# Mutating a minibinder against a TY-Chap domain

The binder covers a patch of β-sheet and its surrounding loops on a TY-Chap N-terminal domain-containing protein from Chloroflexota. This surface mixes aromatic and aliphatic side chains with charged ones.

Target sequence: MKASTPETRIQMFREQLRALMEAPPGSAVVFEIPGRPLAYVQLERTPEGLRGEVCSGDWGPRRRARPLPRAAQERLRGMGWILPPRLREQNPFKPFSPGDPEAIAQEIERIFREIYQCPPDYTVRTEGVLHAKP

Starting 65-residue minibinder: MRIDKVFFDQVGENYLLIVEIDGEEYVFDSDPKEIAKIIRELLEEIGTPHAILEKMLEYLEEEIQ

Computed backbone of the complex, before any changes:
Amino acid sequence: MKASTPETRIQMFREQLRALMEAPPGSAVVFEIPGRPLAYVQLERTPEGLRGEVCSGDWGPRRRARPLPRAAQERLRGMGWILPPRLREQNPFKPFSPGDPEAIAQEIERIFREIYQCPPDYTVRTEGVLHAKP
Amino acid sequence: MRIDKVFFDQVGENYLLIVEIDGEEYVFDSDPKEIAKIIRELLEEIGTPHAILEKMLEYLEEEIQ
Repeated sequence: MKASTPETRIQMFREQLRALMEAPPGSAVVFEIPGRPLAYVQLERTPEGLRGEVCSGDWGPRRRARPLPRAAQERLRGMGWILPPRLREQNPFKPFSPGDPEAIAQEIERIFREIYQCPPDYTVRTEGVLHAKP
Repeated sequence: MRIDKVFFDQVGENYLLIVEIDGEEYVFDSDPKEIAKIIRELLEEIGTPHAILEKMLEYLEEEIQ
């Protein structure tokens, strides 16, 4: 098992995003932190490229919600992400047109490290590219 | 069919699910088994992955157990 480093994580993100670019519109890949179900980044294949979503954490019963702190929201906005008015019903998002897997992979690493404050040796789980049904 | 917005919360013993589908708002207020069934049907009908609905379904299935 390879150690979890920024380089190995970015390589995995890039490979999944390259696969997603080949998939039909509506397909998606989700990168999530084991044990933190509301800490994930999703990329969806669109006709124009890719559309990213960062989980706001503001979902479900209040005791279980883990909303992004205000500082994290402002940092995410500074990275060019669009924050909807009500994070309890819509996640922050960012369109990438046409989408660059390398650049997006590095941005995903920044999100987990800076927005979700994961430690340097964090691991990420994904089920790979999930295709849209015909 | 596009799901534009999703709201999900517990209200007493029941769960409130509000979805906006193609600009129309739909409200479901029922026990966790019924809400889980509705979410499964929505996921099947949209035919594309939807991370939040999947997470809500996982949450509900854990609560049912």

The binder's first strand lies against target Arg88 and Glu89, its second helix crosses target Tyr40 and Trp59, and the loop before that helix meets target Leu130 and Lys133. Below, residues belong to the binder unless marked as the target's.

Nothing here is measured: structures and outcomes alike are computed predictions.

## Round 1

Problem. Asp4 grazes target Gln90, Ala51 touches target Tyr40, and Ile52 touches target Tyr40 and Trp59. Would you expect glutamate in place of Asp4, with methionine in place of both Ala51 and Ile52, to loosen the binder's hold?

Solution. No, the predicted hold tightens, and this becomes the current lead. Met51 adds target Val30, while Met52 trades target Tyr40 for target Glu89, Gln90 and Asn91. The longer side chains probably fill the interface better, though no mutation is tested alone.

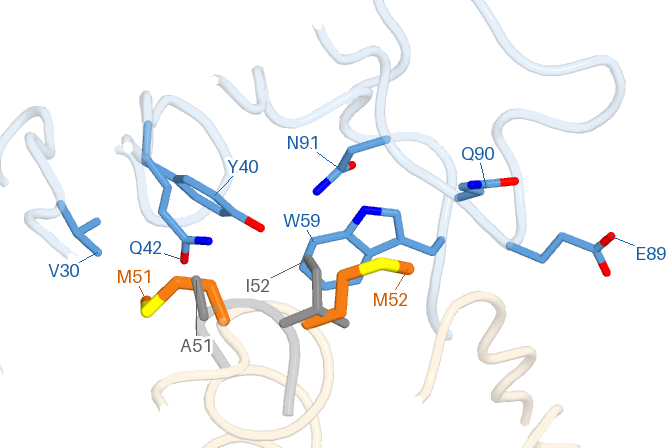
Methionine in place of Ala51 and Ile52 near target Val30, Tyr40 and Trp59, with old side chains gray, new ones orange and target residues blue. The close-ups each come from a single predicted structure, whose polar contacts are dashed; the text follows the consensus of the predictions, so the two can differ.

## Round 2

Problem. Val6 shares a backbone hydrogen bond with target Glu89, Phe8 touches target Pro61, and Met52 spans target Trp59 and the target's Glu89 loop. True or false: isoleucine in place of Val6, leucine in place of Phe8 and asparagine in place of Met52 change binding very little.

Solution. False; predicted binding deteriorates sharply. Ile6 and Leu8 preserve their contacts. Asn52 hydrogen-bonds to target Tyr40 and Trp59 but leaves the loop, suggesting that polar bonds do not repay the lost packing.

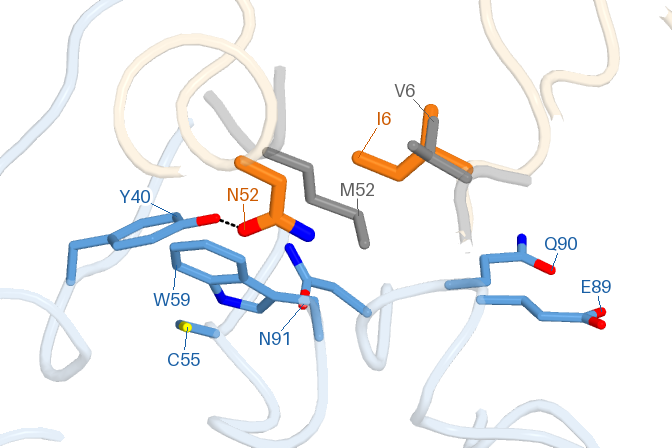
Asparagine in place of Met52 and isoleucine in place of Val6, with target Tyr40, Trp59 and Glu89.

## Round 3

Problem. Glu4 brushes target Glu89 and Gln90, Phe8 meets target Pro61, and Met51 covers target Val30 and Tyr40. Say whether glutamine in place of both Glu4 and Met51, with leucine in place of Phe8, raises binding.

Solution. It doesn't; it lowers predicted binding. All three keep their partners, so their contacts offer no clear explanation. A polar amide may suit target Val30 less than methionine does.

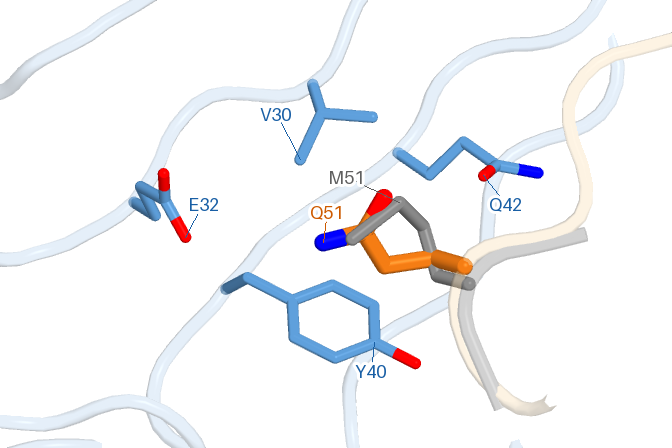
Glutamine in place of Met51, beside target Val30 and Tyr40.

## Round 4

Problem. Glu4 is peripheral, Asp9 forms a salt bridge with target Arg88, and Tyr59 contacts target Pro61, Arg63 and Arg64. Does tyrosine in place of both Glu4 and Asp9, with aspartate in place of Tyr59, compromise binding?

Solution. Yes, predicted binding suffers badly, and the binder cannot be placed reliably. Removing a salt bridge and a packed ring together is a plausible cause.

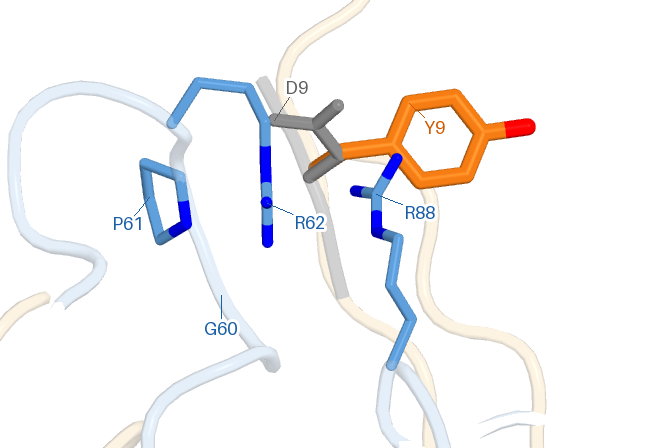
Tyrosine in place of Asp9, overlaid on the earlier pose near target Arg62 and Arg88.

## Round 5

Problem. Val6 bonds to the backbone of target Glu89, and Phe7 rests against target Arg88. Would you expect glutamate in place of Val6 and arginine in place of Phe7 to loosen the hold?

Solution. Yes, the modelled hold loosens greatly. No dependable pose emerges, so repulsion between Arg7 and target Arg88 remains a guess.

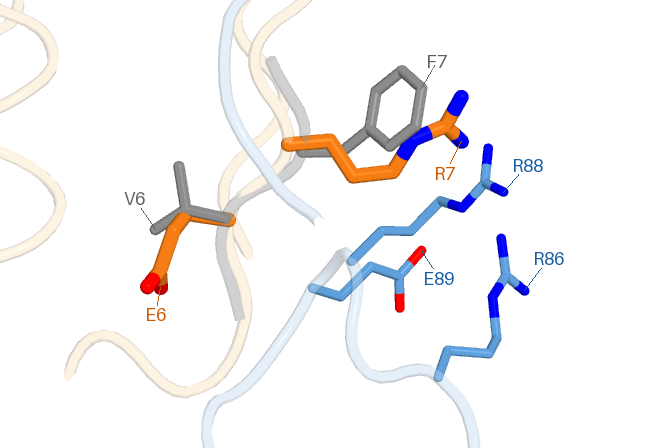
Arginine in place of Phe7 and glutamate in place of Val6, with target Arg86, Arg88 and Glu89.

## Round 6

Problem. Gly47 bonds to the backbone of target Lys133, Met52 reaches the target's Glu89 loop, and Tyr59 contacts target Pro61, Arg63 and Arg64. True or false: glutamate in place of Gly47, asparagine in place of Met52 and glutamine in place of Tyr59 barely change binding.

Solution. False; computed binding deteriorates. The backbone bond survives, but Asn52 again leaves the loop and Gln59 lacks the hydrogen bond to target Arg63. These losses may outweigh new bonds elsewhere.

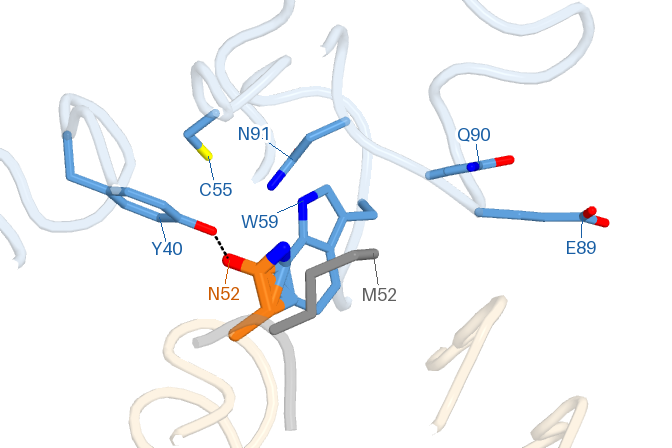
Asparagine in place of Met52, among target Tyr40, Trp59 and Glu89.

## Round 7

Problem. Glu4 skims target Glu89 and Gln90, and Met56 lies against target Trp59. Say whether lysine in place of Glu4 and valine in place of Met56 raise binding.

Solution. They don't; predicted binding falls. The contacts are unchanged and do not explain why, though short, branched valine is generally less comfortable in a helix.

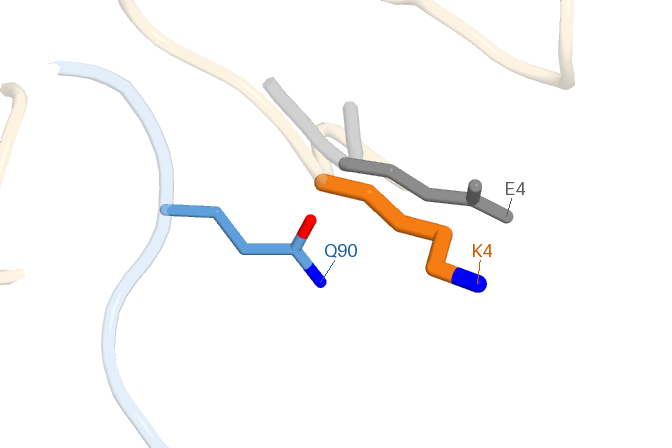
Lysine in place of Glu4, near target Gln90.

## Round 8

Problem. Glu4 sits at the rim, Gly47 bonds to target Lys133, and Met51 covers target Val30 and Tyr40. Do lysine in place of Glu4, serine in place of Gly47 and glycine in place of Met51 compromise binding?

Solution. Yes, the predicted loss is large. Ser47 keeps its bond. Gly51 gains a backbone hydrogen bond to target Gln42 but abandons methionine's packing, probably leaving a gap and a floppier helix.

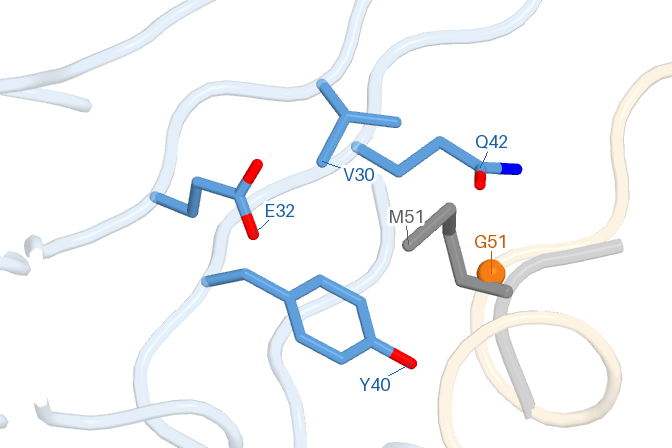
Glycine in place of Met51, with target Val30, Tyr40 and Gln42.

## Round 9

Problem. Thr48 touches target Gly26 and Ala132, while Tyr59 lies on target Pro61 and Arg64 and hydrogen-bonds to target Arg63. Would you expect serine in place of Thr48 and tryptophan in place of Tyr59 to loosen the hold?

Solution. No, the predicted hold tightens, and both mutations join the current lead. Ser48 hydrogen-bonds to the backbone of target Gly26. The binder's Trp59 loses tyrosine's bond but additionally reaches target Leu38 and the target's own Trp59. The broader ring, the serine or both may be responsible.

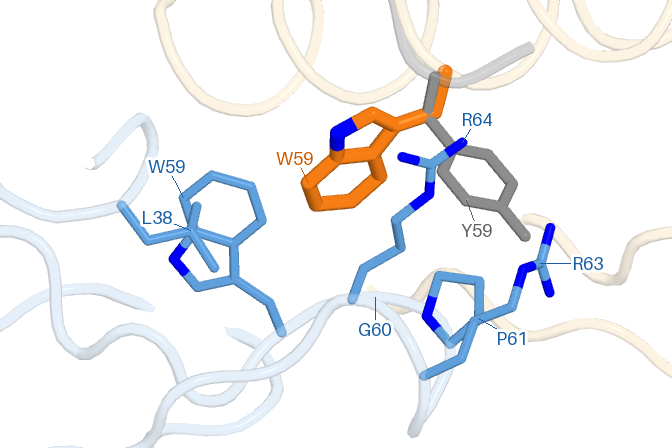
Tryptophan in place of Tyr59, with target Leu38, Trp59, Pro61 and Arg64.

## Round 10

Problem. Lys5 presses against target Glu89 and Gln90, Glu4 grazes them, and Glu63 pairs with target Arg63. True or false: phenylalanine in place of Glu4, tyrosine in place of Lys5 and serine in place of Glu63 change binding very little.

Solution. False; modelled binding deteriorates steeply. Tyr5 retains only target Glu89, Ser63 has no lasting partner, and Arg2 loses its salt bridge to target Glu44. The lost charge pairs probably contribute.

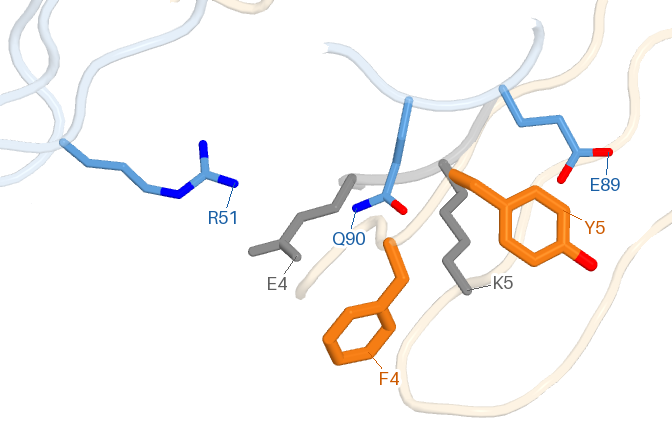
Tyrosine in place of Lys5 and phenylalanine in place of Glu4, near target Glu89 and Gln90.

## Round 11

Problem. Asp31 makes no persistent target contact, and Met56 touches target Trp59. Say whether asparagine in place of Asp31 and histidine in place of Met56 raise binding.

Solution. They don't; predicted binding is about flat, and the current lead stays. His56 contacts target Trp59 and Gly60. Lys5 gains a salt bridge to target Glu89 while Asp9 loses one to target Arg88, so gains and losses may cancel.

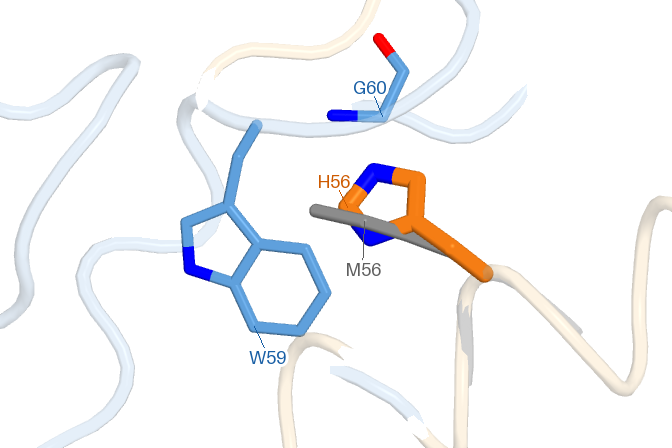
Histidine in place of Met56, beside target Trp59 and Gly60.

## Round 12

Problem. Pro49 sits on target Ala28 and Leu130, Lys55 bonds to target Glu32 and Pro37, and binder Trp59 covers the patch around target Leu38 and Pro61. Do lysine in place of Pro49 and tyrosine in place of both Lys55 and Trp59 compromise binding?

Solution. Yes, severely, in the prediction. Lys49 touches target Val30 and Leu130. Tyr55 still packs but forfeits lysine's salt bridge and hydrogen bond, and Tyr59 misses target Leu38 and Trp59. Either loss could matter.

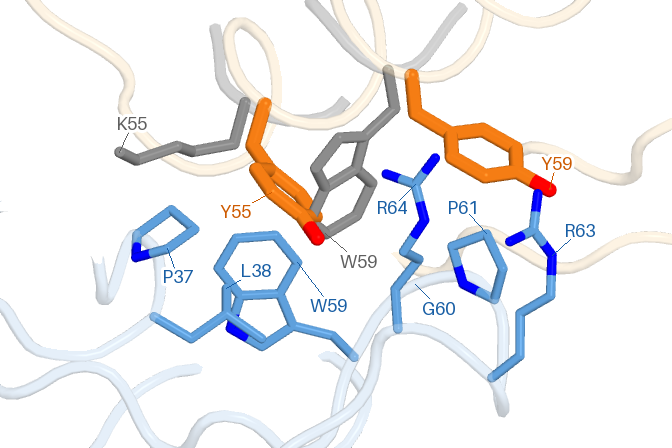
Tyrosine in place of binder Lys55 and Trp59, with target Pro37, Leu38 and Trp59.

## Round 13

Problem. Glu4 and Lys5 adjoin target Glu89 and Gln90, and Phe7 leans on target Arg88. Would you expect leucine in place of Glu4, asparagine in place of Lys5 and glutamate in place of Phe7 to loosen the hold?

Solution. Yes, the computed hold is far looser. Leu4 stays marginal, Asn5 misses target Gln90, and Glu7 exchanges aromatic packing for likely repulsion from target Glu89.

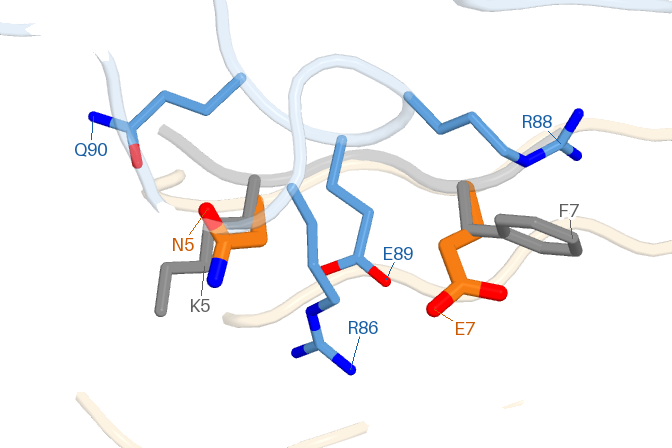
Asparagine in place of Lys5 and glutamate in place of Phe7, near target Arg88 and Glu89.

## Round 14

Problem. Phe8 touches target Pro61, Ser48 bonds to target Gly26, and Met56 meets target Trp59. True or false: leucine in place of Phe8, with glutamate in place of both Ser48 and Met56, changes binding very little.

Solution. True, as modelled, so the current lead stands. Leu8 disengages, and Glu48 loses serine's bond and approaches the like-charged target Glu44. Glu56 keeps its packing and bonds to the backbone of target Gly60, perhaps compensating.

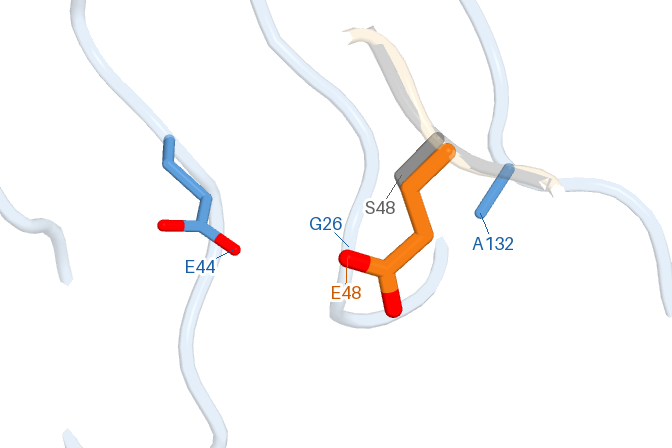
Glutamate in place of Ser48, with target Gly26, Glu44 and Ala132.

## Round 15

Problem. Gly47 bonds to target Lys133, Lys55 pairs with target Glu32, and binder Trp59 spreads over target Leu38, Trp59, Pro61 and Arg64. Do valine in place of Gly47, leucine in place of Lys55 and aspartate in place of Trp59 compromise binding?

Solution. Yes, predicted binding drops heavily, and the binder's placement becomes uncertain. Stripping two well-connected side chains from the second helix is a likely cause.

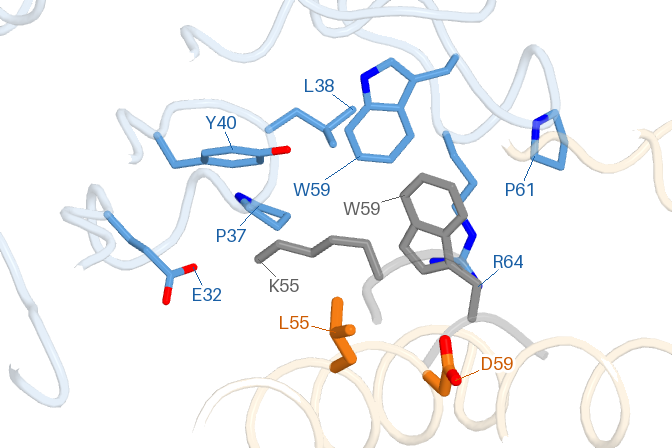
Leucine in place of Lys55 and aspartate in place of binder Trp59, overlaid on the earlier pose near target Glu32, Tyr40 and Trp59.

## Round 16

Problem. Phe8 touches target Pro61, Ser30 has no regular target partner, and Met56 lies on target Trp59. Say whether leucine in place of Phe8, glycine in place of Ser30 and histidine in place of Met56 raise binding.

Solution. They do in the prediction, and all three enter the current lead. His56 keeps target Trp59, while Leu8 and Gly30 make no stable contact. Lys5 pairs with target Glu89 and escapes the like charge of target Arg86, which may help, although Asp9 and Gln10 lose their bonds. Histidine also appears in the level result of round 11, so it cannot simply take the credit.

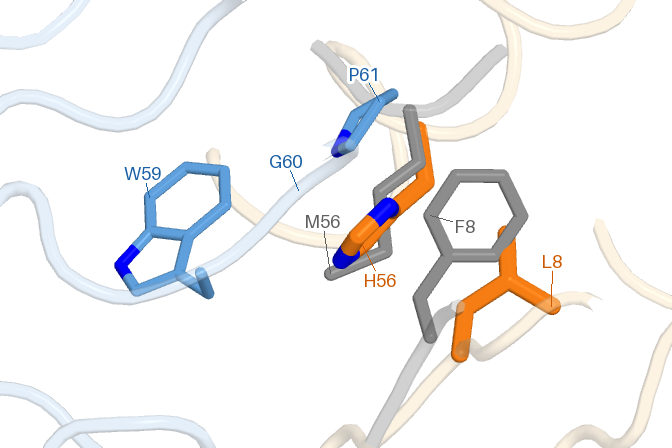
Histidine in place of Met56 and leucine in place of Phe8, with target Trp59, Gly60 and Pro61.

## Round 17

Problem. Binder Trp59 covers target Leu38, Trp59, Gly60, Pro61 and Arg64, and Glu62 forms a salt bridge with that arginine. Do glutamine in place of Trp59 and tyrosine in place of Glu62 compromise binding?

Solution. Yes, predicted binding weakens. Gln59 touches target Pro61 and hydrogen-bonds to target Arg64, while Tyr62 finds no steady partner. Reduced packing and the missing salt bridge probably share the blame.

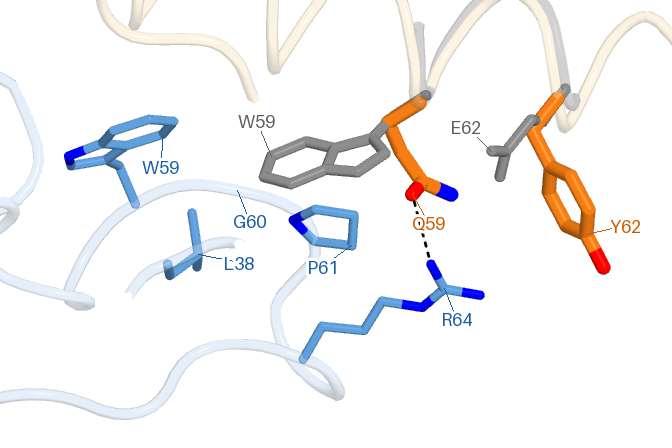
Glutamine in place of binder Trp59 and tyrosine in place of Glu62, near target Leu38, Pro61 and Arg64.

## What this target wants from a binder

The best design comes from round 16 and carries the mutations of rounds 1, 9 and 16. Its interface is modelled with confidence, and it is predicted to bind far better than the start.

Final sequence: MRIEKVFLDQVGENYLLIVEIDGEEYVFDGDPKEIAKIIRELLEEIGSPHMMLEKHLEWLEEEIQ

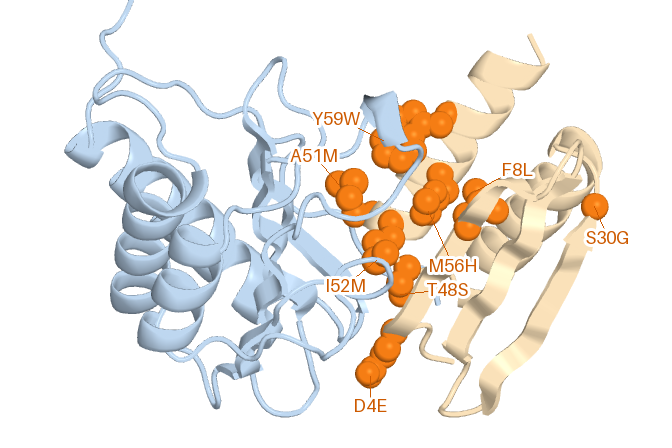
The final complex, with the target pale blue, the binder pale orange and side chains that differ from the start as orange spheres.

Because mutations come in groups, preferences at single positions are inferences. The predictions favor generous packing from the second helix: methionine at 51 against target Val30 and Tyr40, methionine at 52 between target Trp59 and Glu89, and tryptophan at 59 across target Leu38, Trp59 and Pro61. Position 56 accommodates methionine, histidine or glutamate, with valine doubtful.

Around this core, they favor complementary charges: Lys55 with target Glu32, Lys5 with target Glu89, Arg2 with target Glu44, and Glu62 with target Arg64. Val6 and Gly47 supply backbone hydrogen bonds, Ser48 bonds to target Gly26, and Pro49 rests on target Ala28 and Leu130.

The predictions argue against small or polar replacements at 51, 52 and 59, and against losing the lysines at 5 and 55. They also favor keeping Phe7: although it is not among the final contacts, variants with either charge there fare much worse.